# Substitutions in a minibinder against a viral helicase domain

The target was the (+)RNA virus helicase ATP-binding domain of the Erysimum latent virus non-structural replication polyprotein.

Target sequence: SGPSPRDRIFTLDGICDFALPKTVDLIHLSGFAGCGKTHPIQQLLKTPHFHNFRVVTPTTNLRSEWKSDMALPAHHNWRFSTWESALLKHAEILVIDEIYKLPRGYLDLSLIADPTVKLVILLGDPLQGEYHSTSAHSSNLRLSSEIPRLLPFIDYYC

Starting binder: MRGRITIRRRKPGKPPVDDPVEFELDDPQSLFLMFKLIVRYIDDGKEEEARRLRRIFNRLYAELSEEDRRSLRERLRRRGLISPNQ

Computed backbone of the complex, before any changes:
Amino acid sequence: SGPSPRDRIFTLDGICDFALPKTVDLIHLSGFAGCGKTHPIQQLLKTPHFHNFRVVTPTTNLRSEWKSDMALPAHHNWRFSTWESALLKHAEILVIDEIYKLPRGYLDLSLIADPTVKLVILLGDPLQGEYHSTSAHSSNLRLSSEIPRLLPFIDYYC
Amino acid sequence: MRGRITIRRRKPGKPPVDDPVEFELDDPQSLFLMFKLIVRYIDDGKEEEARRLRRIFNRLYAELSEEDRRSLRERLRRRGLISPNQ
Repeated sequence: SGPSPRDRIFTLDGICDFALPKTVDLIHLSGFAGCGKTHPIQQLLKTPHFHNFRVVTPTTNLRSEWKSDMALPAHHNWRFSTWESALLKHAEILVIDEIYKLPRGYLDLSLIADPTVKLVILLGDPLQGEYHSTSAHSSNLRLSSEIPRLLPFIDYYC
Repeated sequence: MRGRITIRRRKPGKPPVDDPVEFELDDPQSLFLMFKLIVRYIDDGKEEEARRLRRIFNRLYAELSEEDRRSLRERLRRRGLISPNQ
């Protein structure tokens, strides 16, 4: 049979308009876990003006904590995703918890994957450490942290 | 070709500041993740989303070094995401 759809990914499909000329608002809150930066965001997201949101976490444990803390009805469970599955979701407000635990470029990929994003809320502590792949095979890839790129954008440090 | 977004920063009592930030997606790790996403969109029947990401992927892939392209293909093969003949 002919090539599968996956085999066709390597074929150029004409000249690509790659530019993503959009402006996103960014709110970047930094501080150690438990410093109180998350709860105000969770309360804000419950208000009608901020209803079109989703939340990205690096681990299933943190995803469960967000669900428990916000205590929304079960039909809102789609809003809370670990980082890889979150790339399939769309919402105008993108909340990324523990941004510094995610691989470099994750924010960029998220914005390419979801062109509807208008506001990004980043939570994390650049002093807690960098992304560490759970896969032994990603050690040969560039694993630079987001710290140098995102430090100038910190709005609040607790 | 690089992508760019504009990040708008808002501080109380000050006018907003627009900062361009270049995308950091020209490496094998980012392209590996993008490939997985494209495959998922194809498997889910989301053709328009897959086509848009595929165009971006192909451009960035073509700009990788031969070493990085080989490394990416090897990783994709080990994960069963492309055929062994690629």

All structures and effects on binding came from a model's predictions of the interface, and none was measured.

## The helices and the loop before helix 1

Trial 1 introduced F35->M + Y61->F, and computed binding stayed about level. In binder helix 1, F35 had rested against target I9 and F10, whereas methionine reached only I9. In helix 2, position 61 met target F10 with or without its hydroxyl, suggesting that the ring sufficed for this nonpolar contact. The starting binder remained the current lead.

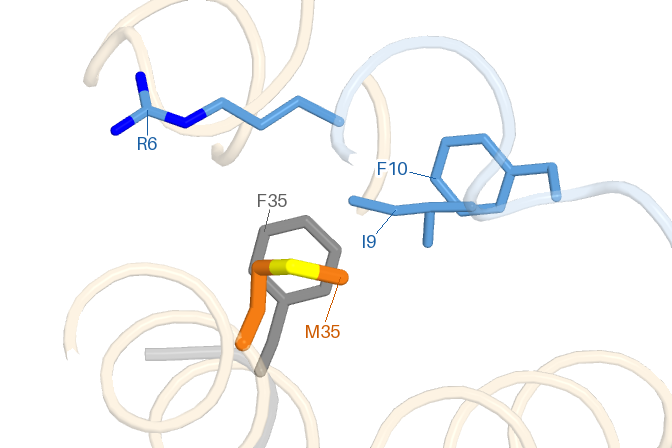
F35->M near target R6, I9 and F10, with the old side chain in gray, the new one in orange and target residues in blue. These views use one predicted model apiece and draw its polar contacts as dashes; the text counts only contacts that most of the models share.

Trial 2, G3->L + F23->R + R75->N, probably lowered computed binding and was set aside. In the loop before helix 1, binder F23 had lain against target L20, D108 and I112. Arginine formed salt bridges with target D108 and E146, but gave up both hydrophobic partners and approached the positive charge of target R149, plausibly a poor exchange. Near the binder's N-terminus, L3 reached target I112, while position 75 in helix 3 had no lasting contact in either form.

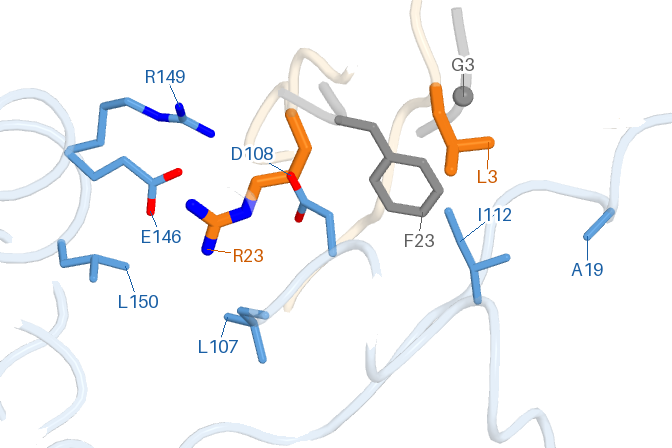
F23->R and G3->L with target A19, D108, I112, E146 and R149.

In trial 3, R10->Y + L37->F + R73->F left expected affinity essentially unchanged. On binder strand 1, Y10 replaced a salt bridge to target D25 with a hydrogen bond and packing. In helix 1, F37 kept target L87 and traded L88 for E84 and L109, and in helix 3, F73 settled against target F10. The added rings brought no evident net benefit and were not kept.

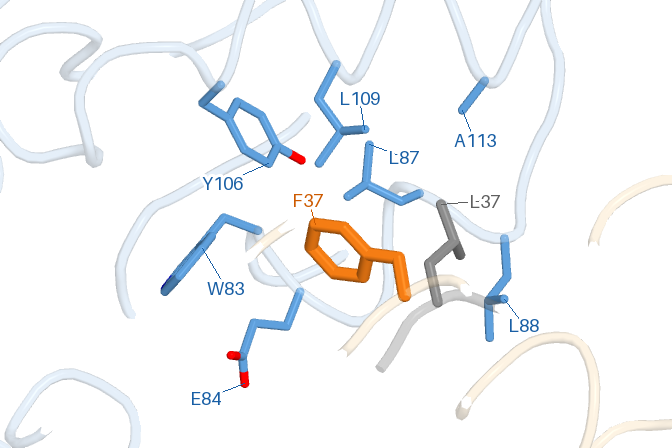
L37->F among target W83, E84, L87, L88 and L109.

Trial 4 tested R4->W + Q29->W, a pair expected neither to help nor to hurt. Binder R4 on strand 1 had only grazed target L20, and tryptophan lay against A19 instead. In helix 1, position 29 switched from target L141 to W83 and P103. Binder I7 and D19 lost contact with target F153, which may have offset the new packing. The current lead stood.

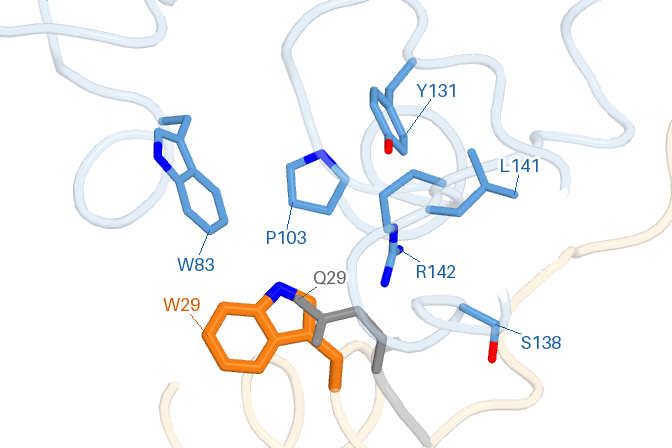
Q29->W near target W83, P103 and L141.

## The N-terminal segment, the loop and helix 2

With R2->Y + R4->V in trial 5, computed binding went up. The local contacts offered little explanation: binder Y2 only brushed target F18 and L20, and V4, like the arginine before it, stayed at the margin near target L20. Elsewhere, binder F35 gained contact with target R6, and binder R59 with target I15. Both substitutions entered the current lead.

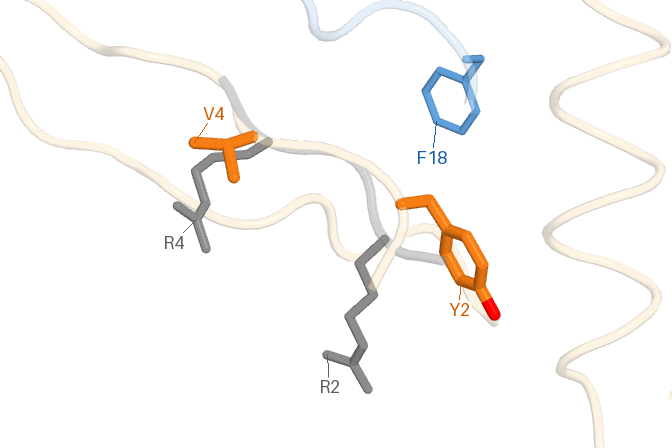
R4->V and R2->Y with target F18.

Trial 6 combined V4->P + L25->I + Y61->F + R78->L and was expected to reduce affinity. In the binder loop, L25 had fitted against target G105, D108, L109 and I112. Isoleucine, which branches closer to the backbone, kept only D108 and L109, so shape may have mattered as well as hydrophobicity. Binder P4 gained packing against target F18 and A19, F61 still met target F10, and position 78 in helix 3 lost a faint contact with target H137. No single cause could be isolated, and the set was dropped.

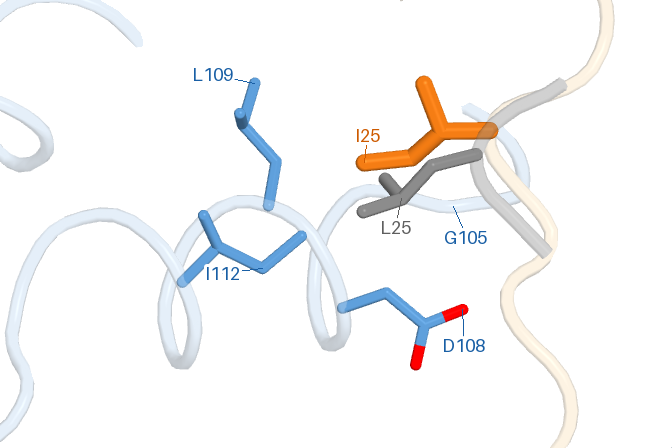
L25->I beside target G105, D108, L109 and I112.

Trial 7 made Y2->R + D26->N + R52->Y, and computed binding went down. In helix 2, binder R52 had hydrogen-bonded to the backbone of target I112 and leaned on P115. Tyrosine kept neither interaction, suggesting that arginine's long, flexible donor suited this site. Binder R2 and N26 made only glancing contacts, with target F18 and R104 respectively. The trial 5 design remained the current lead.

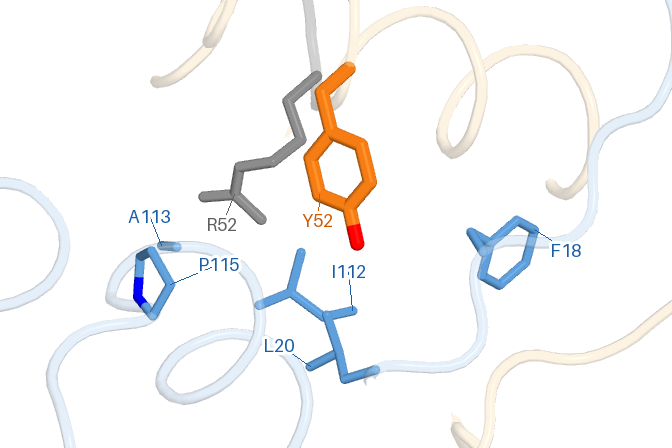
R52->Y near target F18, L20, I112 and P115.

## The end of strand 1 and the face of helix 1

The substitutions of trial 8, R10->H + D19->E + L33->M + R40->K, were expected to enhance affinity. Binder L33 in helix 1 had touched only target W83, while the longer, unbranched methionine also reached P103 and L109. Fuller coverage of this nonpolar patch was a plausible contributor, though it was not tested alone. Binder H10 held target D25 by a hydrogen bond in place of the salt bridge. E19 on strand 2 and K40 in helix 1 preserved contacts with target F153 and L88, respectively. All four were carried forward.

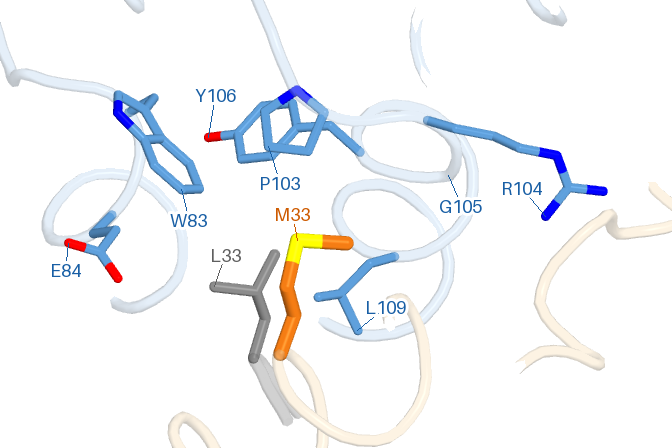
L33->M among target W83, P103, G105 and L109.

Trial 9, Y2->R + K11->R, raised computed binding and became the current lead. Just beyond strand 1, binder K11 had lacked a stable partner, whereas arginine lay against target D155, an acidic residue suited to its broad, positively charged tip. The adjacent binder P12 also gained target Y156. The restored R2 made no lasting contact, and its appearance in both this trial and trial 7 suggested that position 2 mattered little.

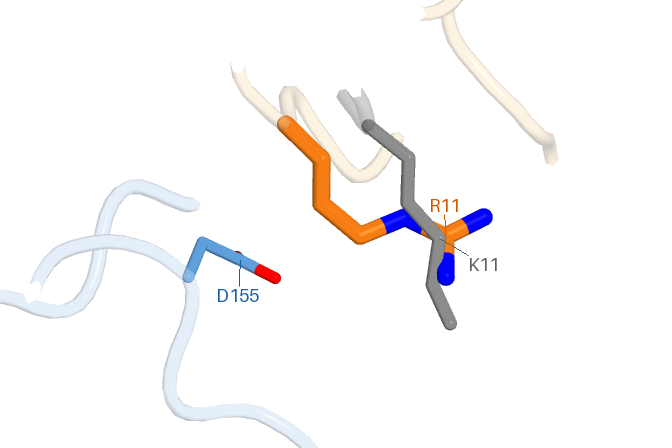
K11->R with target D155.

In trial 10, S30->W + L60->F + S83->Y was expected to hurt binding. In helix 1, W30 kept serine's hydrogen bond to the backbone of target R104 and spread across a patch including target W83, P103, Y106 and L109. Near the binder's C-terminus, Y83 gained target R6 and D7. However, position 60 in helix 2 lost its packing against target F18, as did binder F23, and binder P12 left target Y156. The bulky additions may have disturbed the fit elsewhere, and none was retained.

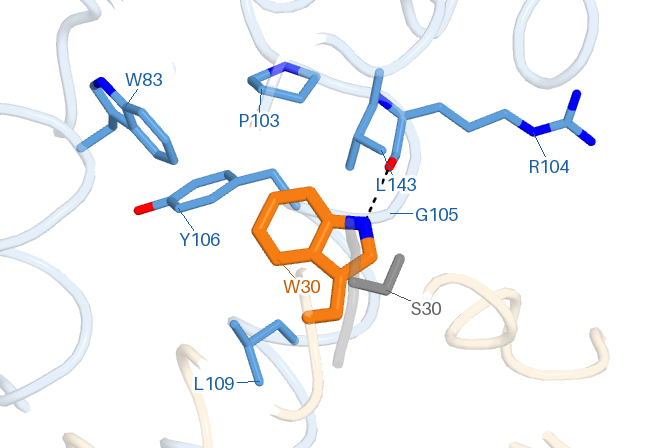
S30->W among target W83, P103, R104, Y106 and L109.

## The loop and the paired strands

Under G3->L + V4->E + L25->S + F35->A in trial 11, computed binding fell sharply. The binder shifted on the target. Small, polar S25 lost all of leucine's contacts with target G105, D108, L109 and I112, and A35 only grazed target I9, where phenylalanine had covered I9 and F10. Binder L3 and E4 made marginal contacts. Removing hydrophobic bulk at two separate sites was the likeliest cause, and the current lead was unchanged.

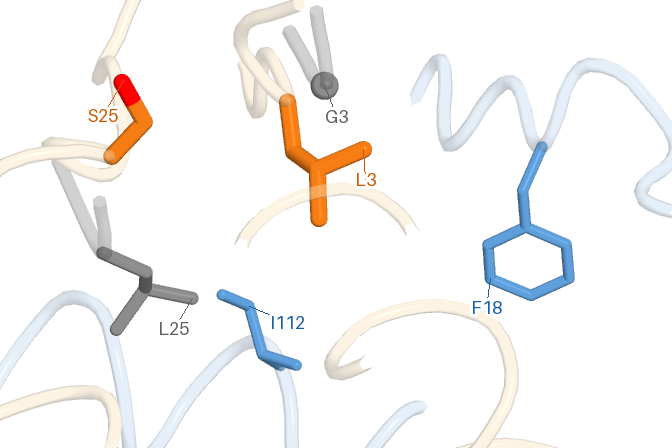
L25->S and G3->L near target F18 and I112, with the previous binder superimposed on the new pose.

Trial 12 introduced R8->D + R54->Q, which was expected to reduce affinity greatly. On strand 1, binder R8 had lain against target T23 and D25. Aspartate preserved the backbone pairing with target V24 and L26 but placed a negative charge beside D25, making repulsion a reasonable explanation. In helix 2, Q54 retained arginine's contacts with target R8, I9 and L12, so it seemed the less likely cause. Neither substitution was kept.

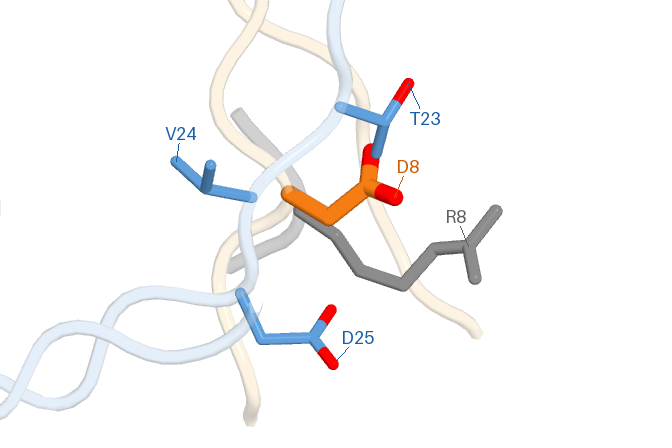
R8->D opposite target T23, V24 and D25.

## The surface around target D108 and I112

Trial 13, G3->I + F23->L + D44->N, was expected to help. Binder G3 had only skimmed target F18 and A19, whereas isoleucine supplied a hydrophobic side chain against target I112. Binder L23 kept target D108 and I112 but released F18 and L20. The two aliphatic residues may have shared this surface better than glycine and phenylalanine had. In helix 1, position 44 stayed at the fringe of target L88. All three joined the current lead.

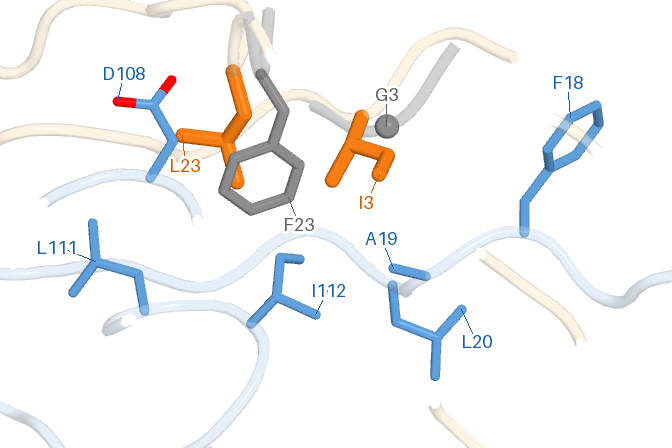
F23->L and G3->I with target F18, L20, D108 and I112.

After E24->Q + S71->E in trial 14, computed binding edged up. Binder Q24 kept the backbone hydrogen bond to target D108 but lost glutamate's salt bridge to target R104 and its contact with R149. E71 in helix 3, like the serine before it, had no stable partner. Binder I3 gained target L20, but the contacts did not clearly explain the slight gain. The pair was carried forward.

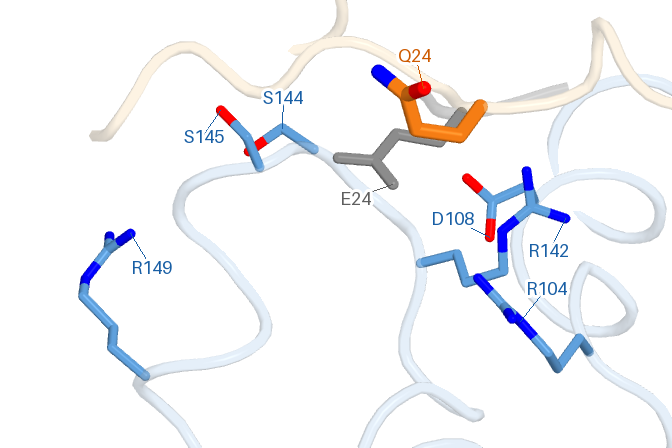
E24->Q near target R104, D108, R142 and R149.

Trial 15 tested L23->F + K40->V, and computed binding dropped steeply. Binder F23 retained target D108 and I112 and added L111, while V40 still met target L88. However, binder I3 lost target L20, and binder L25 lost target L109. Earlier leads had tolerated F23 alongside G3, so the ring may have crowded a surface now shared with I3. The short, branched valine, less favorable in a helix than lysine, could also have been responsible. Both were discarded.

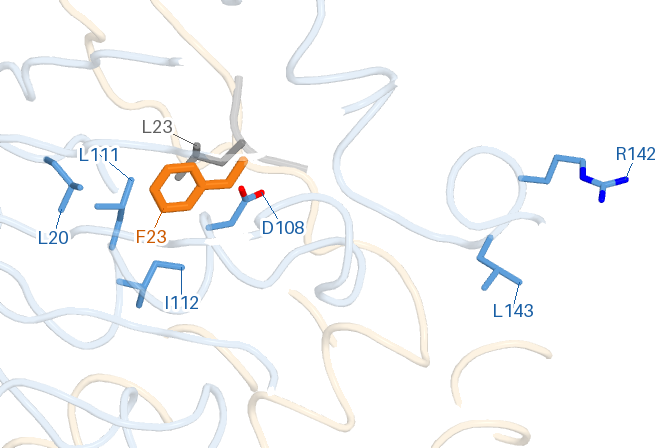
L23->F beside target L20, D108, L111 and I112.

## The interface as a whole

The trial 14 design was the best overall, with a confidently modelled interface and far better computed binding than the starting binder. It carried G3->I + R4->V + R10->H + K11->R + D19->E + F23->L + E24->Q + L33->M + R40->K + D44->N + S71->E.

Final binder: MRIVITIRRHRPGKPPVDEPVELQLDDPQSLFMMFKLIVKYIDNGKEEEARRLRRIFNRLYAELSEEDRRELRERLRRRGLISPNQ

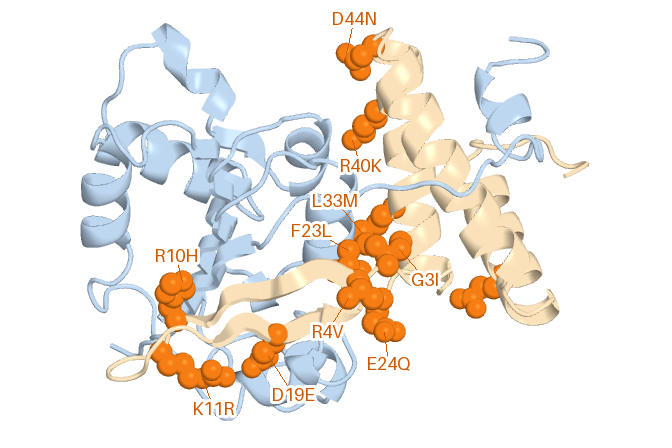
The final complex, with the target in pale blue, the binder in pale orange and side chains that differ from the start as orange spheres.

The predictions favored a binder strand paired through its backbone with target V24 and L26, carrying basic or hydrogen-bonding side chains toward nearby acids. Binder R8 and H10 faced target D25, and R11 formed a salt bridge with target D155. Around target L109 and I112, they favored aliphatic residues, namely binder I3, L23 and L25, with R52 donating a hydrogen bond to the target backbone.

Along the helices, the favored design placed flexible M33 against target P103 and G105, hydrophobic L37 and Y41 against target L87 and L88, and aromatic F35, F57 and Y61 over the patch formed by target I9 and F10. Binder K36 and D43, never varied, formed salt bridges with target E84 and R6.

Because substitutions always came in groups, preferences at single positions remained inferences. With that caveat, the predictions argued against an acid at binder position 8, arginine at 23, phenylalanine at 23 alongside I3, serine or isoleucine at 25, tryptophan at 30, alanine at 35, valine at 40 and tyrosine at 52. Overall, they favored matched charge and well-fitted hydrophobic side chains over added bulk.